Minibinder design against a bacteriophage protein

The binder covered a surface of a bacteriophage protein from Pseudomonadota made up of a short helix, the adjoining loop and the face of several strands. Aromatic and aliphatic side chains lay in the middle, with charged ones around the rim. The starting binder had 71 residues and presented two helices to this surface.

Target sequence: MISLKPLIEHLTPKPAGFDGLWFRQVAGAAEFARIRPEALPLPACWIVRAADKVQHAGERAENVTLAFDVVIAIENVRSHAQGETDDTLLKYRQAVKALLLGWEIEADIKPIKFGGGQVLEYTDGDLYWRDRYGFEALITNYLPDPPAFDRLNYVGEKL

Starting binder: DEEEEEEEDAEYEALFREAREELAAVLALQESVDVSDEDAEERLRYLYDAIMEQWFRVMAIGRELLRRRQQ

Modelled complex:
Amino acid sequence: MISLKPLIEHLTPKPAGFDGLWFRQVAGAAEFARIRPEALPLPACWIVRAADKVQHAGERAENVTLAFDVVIAIENVRSHAQGETDDTLLKYRQAVKALLLGWEIEADIKPIKFGGGQVLEYTDGDLYWRDRYGFEALITNYLPDPPAFDRLNYVGEKL
Amino acid sequence: DEEEEEEEDAEYEALFREAREELAAVLALQESVDVSDEDAEERLRYLYDAIMEQWFRVMAIGRELLRRRQQ
Repeated sequence: MISLKPLIEHLTPKPAGFDGLWFRQVAGAAEFARIRPEALPLPACWIVRAADKVQHAGERAENVTLAFDVVIAIENVRSHAQGETDDTLLKYRQAVKALLLGWEIEADIKPIKFGGGQVLEYTDGDLYWRDRYGFEALITNYLPDPPAFDRLNYVGEKL
Repeated sequence: DEEEEEEEDAEYEALFREAREELAAVLALQESVDVSDEDAEERLRYLYDAIMEQWFRVMAIGRELLRRRQQ
């Protein structure tokens, strides 16, 4: 299973040149399973695993396509001008896309692609939006000779 | 009124805890899926919907608790 932790770490700092308040929290699903209400100030960003597809890439290798969602939560402020919430959402969506689109998380992971977005929920107090992203990764289970430097350190073991 | 408000806050606290526990449970199920299994894609699709439902519960209840504490 490919970890989504690098995505959280990549999105957590305010990007250079972003004008305004960045996400108060960027978290994965596990963080929400134990989150306290005091950690829920908006705006916030949640990273959730959506789908995996597996494709054979060789005798001991699989090419995995992983989809994940970036859920953006912002306050739906009714006392402000109409459209202000939509403009704020677009600003966050564009900033996240600039950080993710084309990014190679690791050497064996293909660049992230954008898969579109949709509203999840409008409420009197909050707006939730979902953007879907995905990437491909090669997962291997080769039958290697033991790494030479590890074996050298282990040469003293009696078999 | 004050007593009733305290009872409602306690009920929201309990619902919040339950929602987080249920979210943790469905996340554990997602982690357990072997993506090479024949039915993995269907199971992951079902689990995604369940995860989103529980997450919305956590967010909705937690945001209400936050609003109550800030009043």

All structures and binding outcomes here were computed, and none was measured. Each round applied changes to the parent, meaning the best design so far. Changed residues always belong to the binder, and their contact partners to the target.

Round 1. R17->A/R20->S/W55->F. In helix 1, R17 had no steady contact, while R20 lay against target A33, R34 and I35 and hydrogen-bonded to the I35 backbone. W55, in helix 2, sat among target F32, W46, V71 and Y128. Predicted affinity was lower than the parent's. S20 only grazed A33, and F55 no longer reached V71. Losing the arginine's reach and hydrogen bond plausibly contributed, though the changes could not be separated.

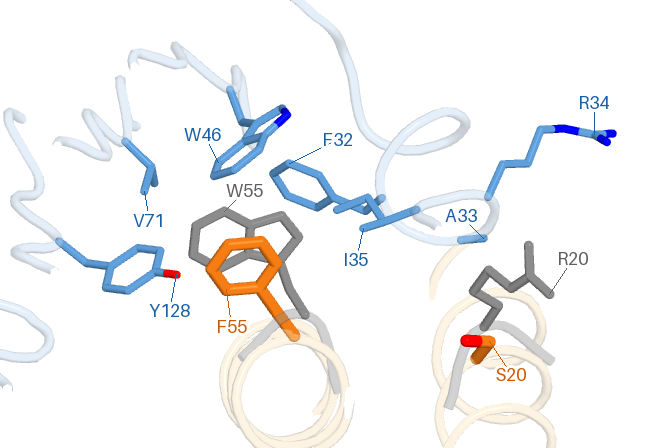
W55->F and R20->S, with old side chains gray, new ones orange and target residues, including F32, I35 and W46, blue. In every panel, a dashed line is a polar contact in that particular model; the text follows the consensus of the predictions, so the two can differ.

Round 2. W55->F alone replaced the indole lying among target F32, W46, V71 and Y128. The variant was expected to bind about as well as the parent, which stayed. Phenylalanine kept all those partners, so the smaller ring apparently sufficed. This pointed to the arginine changes, probably R20->S, as the cost in round 1.

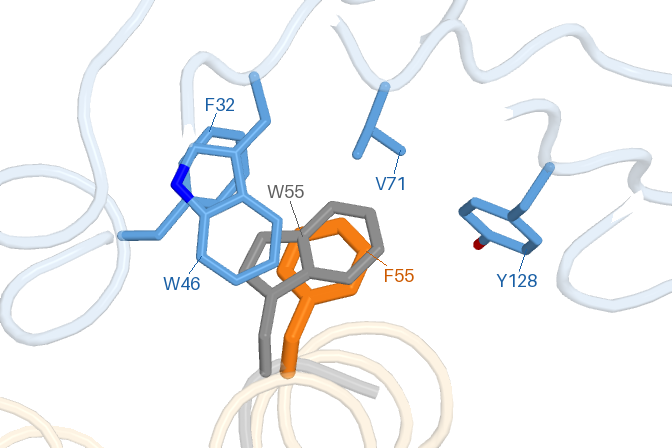
W55->F beside target F32, W46, V71 and Y128.

Round 3. L23->I/R63->I/L65->T. L23 touched target F32 and A33, and L65 touched P37. R63, in helix 2, formed salt bridges with target E75 and D126, lay along L40 and L42, and hydrogen-bonded to the L40 backbone. The modelled interface bound far worse. The binder could not be placed reliably, so its contacts were unknown. Isoleucine cannot make R63's polar interactions, which was one possible cause.

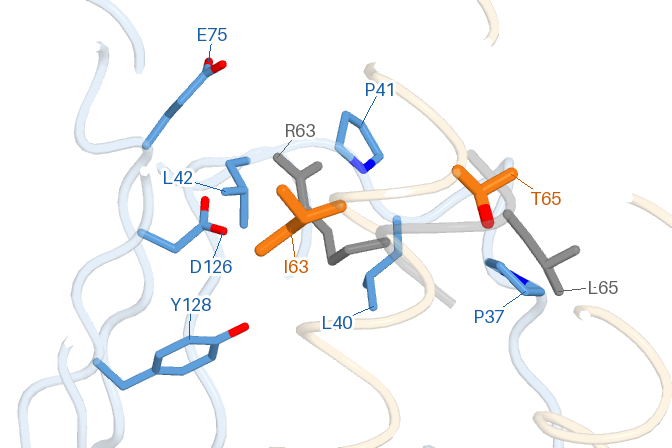
R63->I and L65->T with target P37, L40, E75 and D126.

Round 4. L23->F/W55->F/A60->L. L23 rested on target F32 and A33, W55 occupied the aromatic patch, and A60 had no steady partner. Predicted affinity was gained, and this variant became the parent. F23 extended to target A29, F55 kept the tryptophan's partners, and L60 brushed T123. Since W55->F alone had been neutral, the gain probably came from added nonpolar bulk at 23, 60 or both.

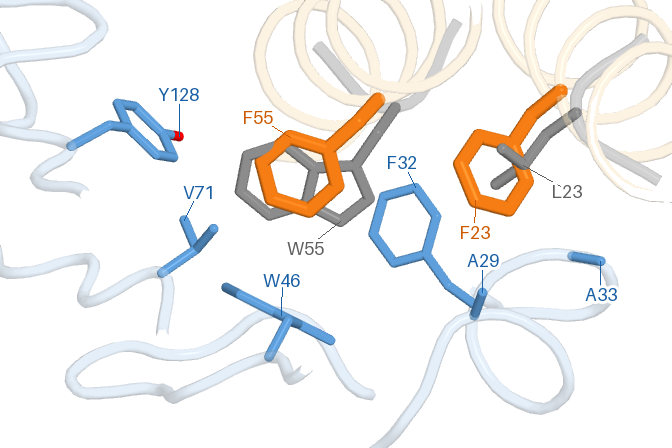
W55->F and L23->F with target A29, F32, A33 and W46.

Round 5. F55->N replaced the ring that met target F32, W46, V71 and Y128. The prediction was a large regression from the parent. N55 touched only W46, to which it hydrogen-bonded. That bond evidently could not make up for a large nonpolar surface, which both tryptophan and phenylalanine had supplied.

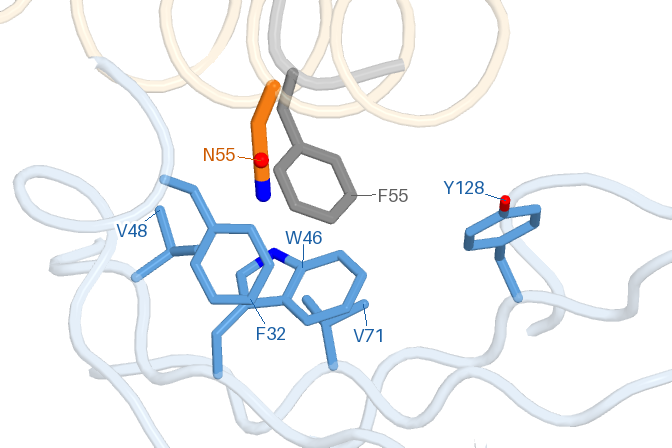
F55->N with target F32, W46, V71 and Y128.

Round 6. F16->R/Y48->W/F55->V. F16 covered target I35, R36, P37 and L40, and F55 filled the aromatic patch. Y48, in helix 2, lay over target V48, A50 and D69, hydrogen-bonding to D69 and R132. Computed affinity fell far below the parent's. The binder shifted: R16 hydrogen-bonded to the target R34 backbone but sat near the like-charged R36, W48 merely grazed A29, and V55 met only F32 and A33. Any of these disruptions could have been responsible.

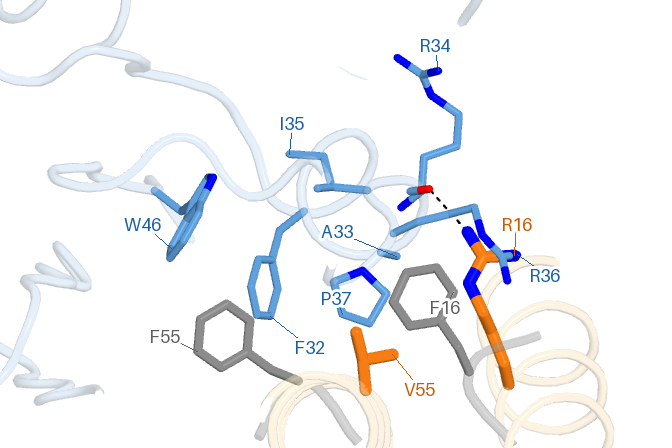
F16->R and F55->V with target F32, R34, R36 and W46.

Round 7. R20->N/E41->L/Y48->R. R20 held the target I35 backbone, E41 brushed K53, and Y48 bridged D69 and R132. The variant was expected to bind much less tightly than the parent. The binder again moved, with N20 keeping only target A33 and L41 grazing A51. R48 gained a salt bridge to D69 and backbone hydrogen bonds, but approached the positive R132. A neutral hydroxyl may suit this mixed-charge spot better, though the shorter side chain at 20 could also have mattered.

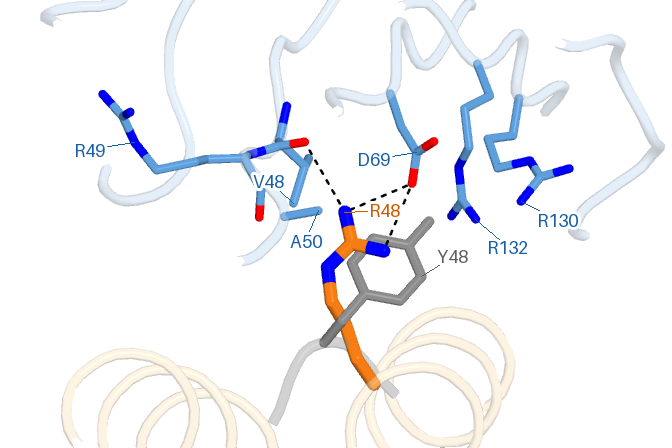
Y48->R with target V48, R49, D69 and R132.

Round 8. Y48->F/L60->F/R63->Y. Y48 hydrogen-bonded to target D69 and R132, L60 lightly touched T123, and R63 paired with E75 and D126. Binding at this interface was predicted to be far worse. No dependable binding arrangement emerged. The hydroxyl at 48 and the charge at 63 disappeared together, so neither could be singled out.

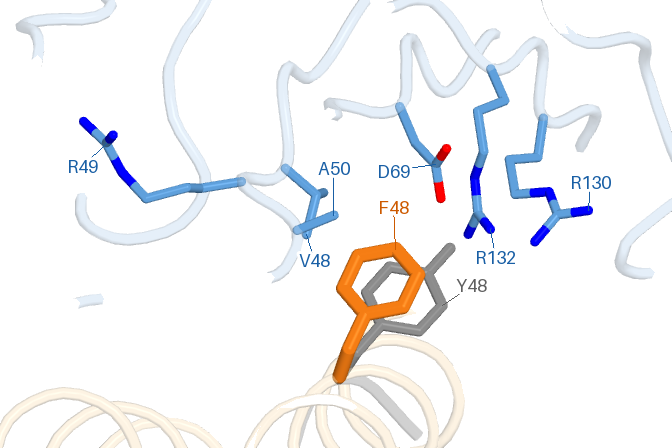
Y48->F with target A50, D69 and R132.

Round 9. Q30->R changed a helix 1 residue that only skimmed target R49. Affinity was gained in the prediction, and the variant became the parent. R30 lay against R49 despite their like charges. Arginines can stack, but these contacts did not clearly explain the gain.

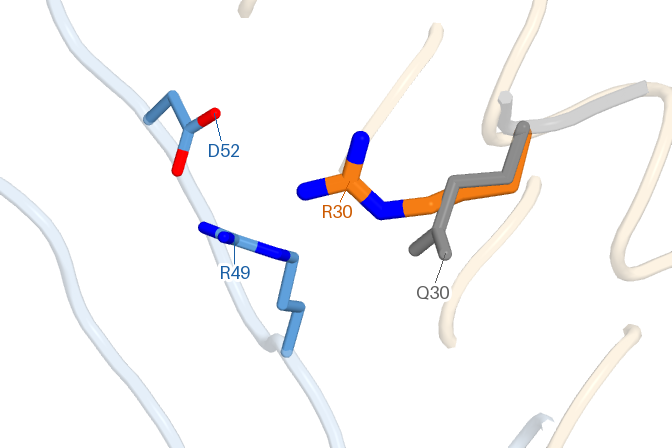
Q30->R with target R49 and D52.

Round 10. L27->F/M59->A/R63->L. L27 touched target A29, M59 lay among F32, L40, W46 and Y128, and R63 carried its salt bridges. The computed result was a large step back from the parent. F27 moved to target A30, A59 had only faint contacts, and L63 kept just L40. Both the space opened at 59 and the lost charge pairing were plausible costs.

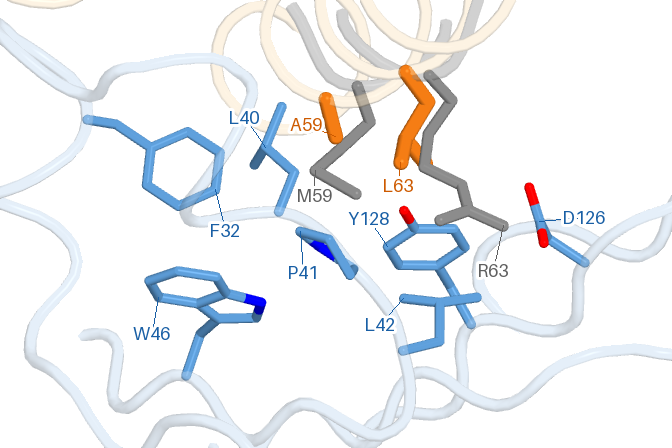
R63->L and M59->A with target F32, L40, D126 and Y128.

Round 11. V35->M/L44->N/M59->Y. V35, in the binder's loop, touched target D52 and V54, L44 skimmed A50 and D52, and M59 sat in the aromatic patch. The variant's predicted affinity was below the parent's. M35 lost V54, N44 hydrogen-bonded to the target A50 backbone, and Y59 added L42 and a hydrogen bond to W46. Binder R63 and L66 lost packing against the target loop, perhaps through crowding by the tyrosine, but the cause remained uncertain.

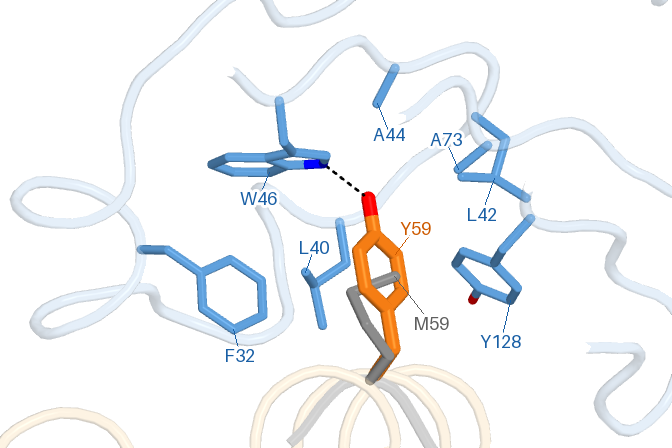
M59->Y with target F32, L42, W46 and Y128.

Round 12. F56->T/M59->L/R69->Y, all in helix 2. F56 touched target L120, E121 and Y128, M59 touched F32, L40, W46 and Y128, and R69 formed a salt bridge with E38. The variant was expected to bind more tightly than the parent, and replaced it. T56 kept only E121, L59 kept the aromatic partners, and Y69 grazed P37 and E38. Binder M52 now reached target L120. The helix may have settled better, but the thinner contacts at the changed positions did not explain the gain.

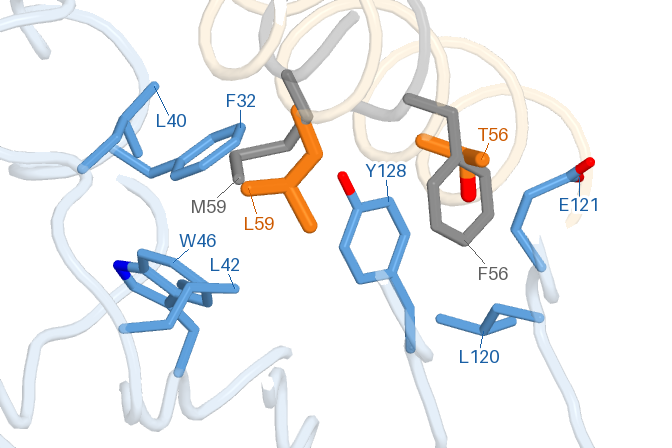
M59->L and F56->T with target F32, W46, E121 and Y128.

Round 13. L27->M/V35->F/R63->L. L27 touched target A29, V35 touched V54, and R63 linked the L40 backbone with E75 and D126. The interface was predicted to bind far worse. The binder's position was too uncertain to assign contacts. As in rounds 3, 8 and 10, R63 had been removed, though always alongside other changes.

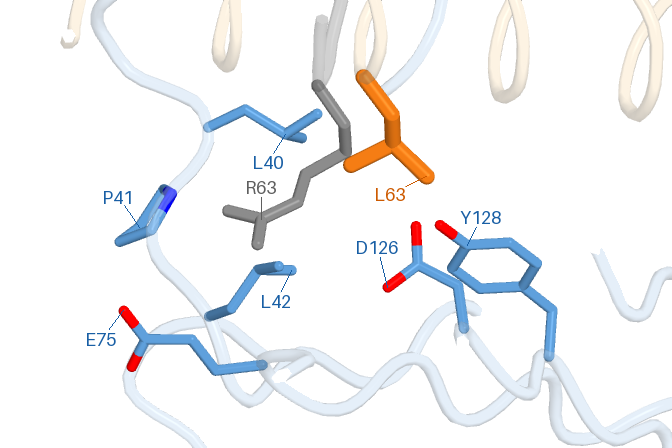
R63->L with target L40, L42, E75 and D126.

Round 14. E31->Y/Y48->V/F55->A. E31 brushed target R49, Y48 hydrogen-bonded to D69 and R132, and F55 met F32, W46, V48 and V71. Much of the predicted affinity was lost. The variant had no trustworthy placement. Removing both rings probably left too little to fill the site, consistent with round 5.

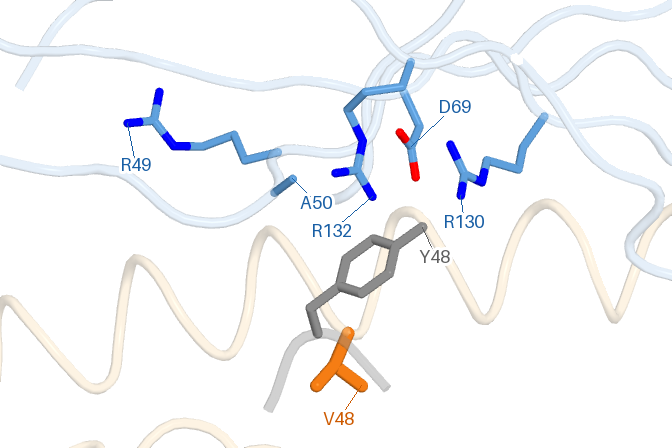
Y48->V, laid onto the parent's pose, with target A50, D69 and R132.

Round 15. R63->L alone replaced the arginine engaging target L40, L42, E75 and D126. The prediction was a steep decline from the parent. L63 touched L40, L42 and Y128, but the salt bridges and backbone hydrogen bond were gone. Nonpolar contact apparently could not replace them, which may also account for much of the loss in the other R63 variants.

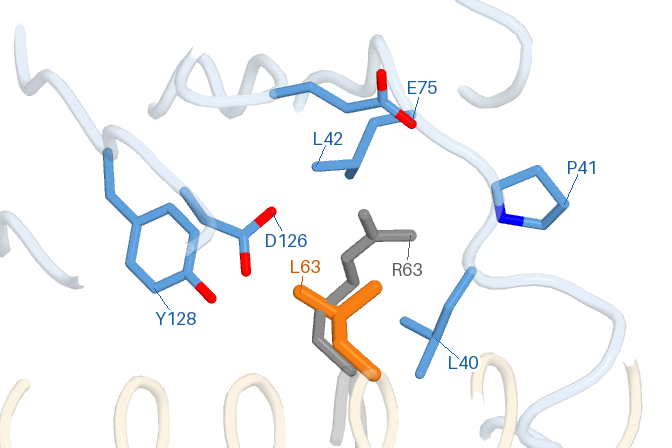
R63->L with target L40, E75, D126 and Y128.

Round 16. D39->N changed a binder loop residue with no steady target contact. Predicted affinity was about the same, and the parent stayed. N39 also made no lasting contact, so the charge there seemed unimportant.

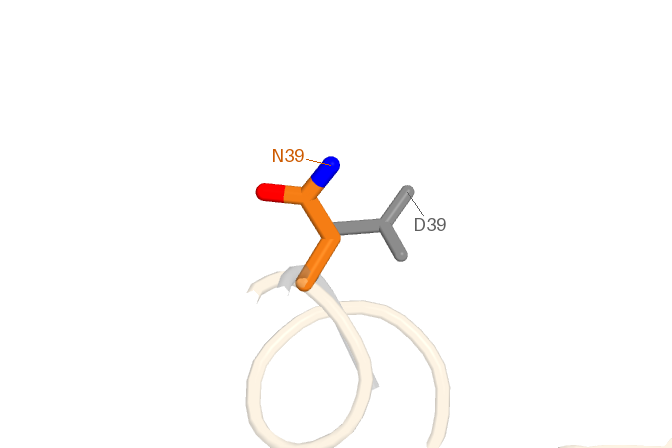
D39->N, with no target residue close enough to draw.

The best design came from round 12 and carried L23->F/Q30->R/W55->F/F56->T/M59->L/A60->L/R69->Y. It was predicted to bind far better than the start, with a confidently modelled interface. In that model, R30 also formed a salt bridge with target D52 and hydrogen-bonded to the A50 backbone, a possible reason for its benefit.

Final binder: DEEEEEEEDAEYEALFREAREEFAAVLALRESVDVSDEDAEERLRYLYDAIMEQFTRVLLIGRELLRRYQQ

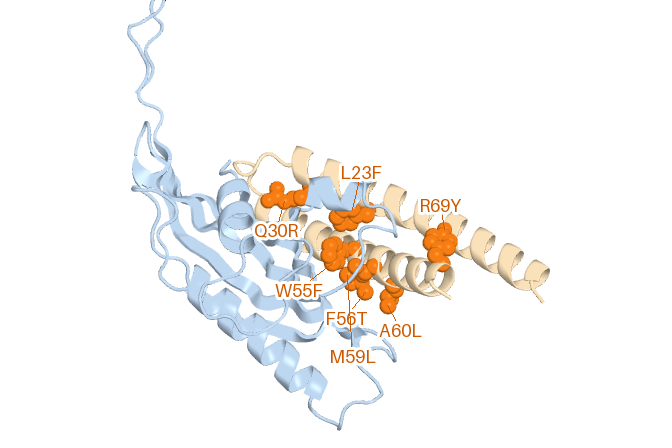
The final complex, with the target pale blue, the binder pale orange and side chains differing from the start as orange spheres.

The predictions favored a nonpolar center held between polar anchors. Single changes gave the firmest evidence: an aromatic ring at binder position 55 against target F32 and W46, arginine at 63 for E75, D126 and the L40 backbone, and arginine over glutamine at 30, near R49 and D52. Combined changes more tentatively favored tyrosine at 48 for target D69 and R132, arginine at 20 for the I35 backbone, phenylalanine at 16 and 23 against the target's loop and helix, and leucine or methionine at 59. They argued against a small or polar residue at 55, an uncharged one at 63, and trading away established packing for an extra hydrogen bond.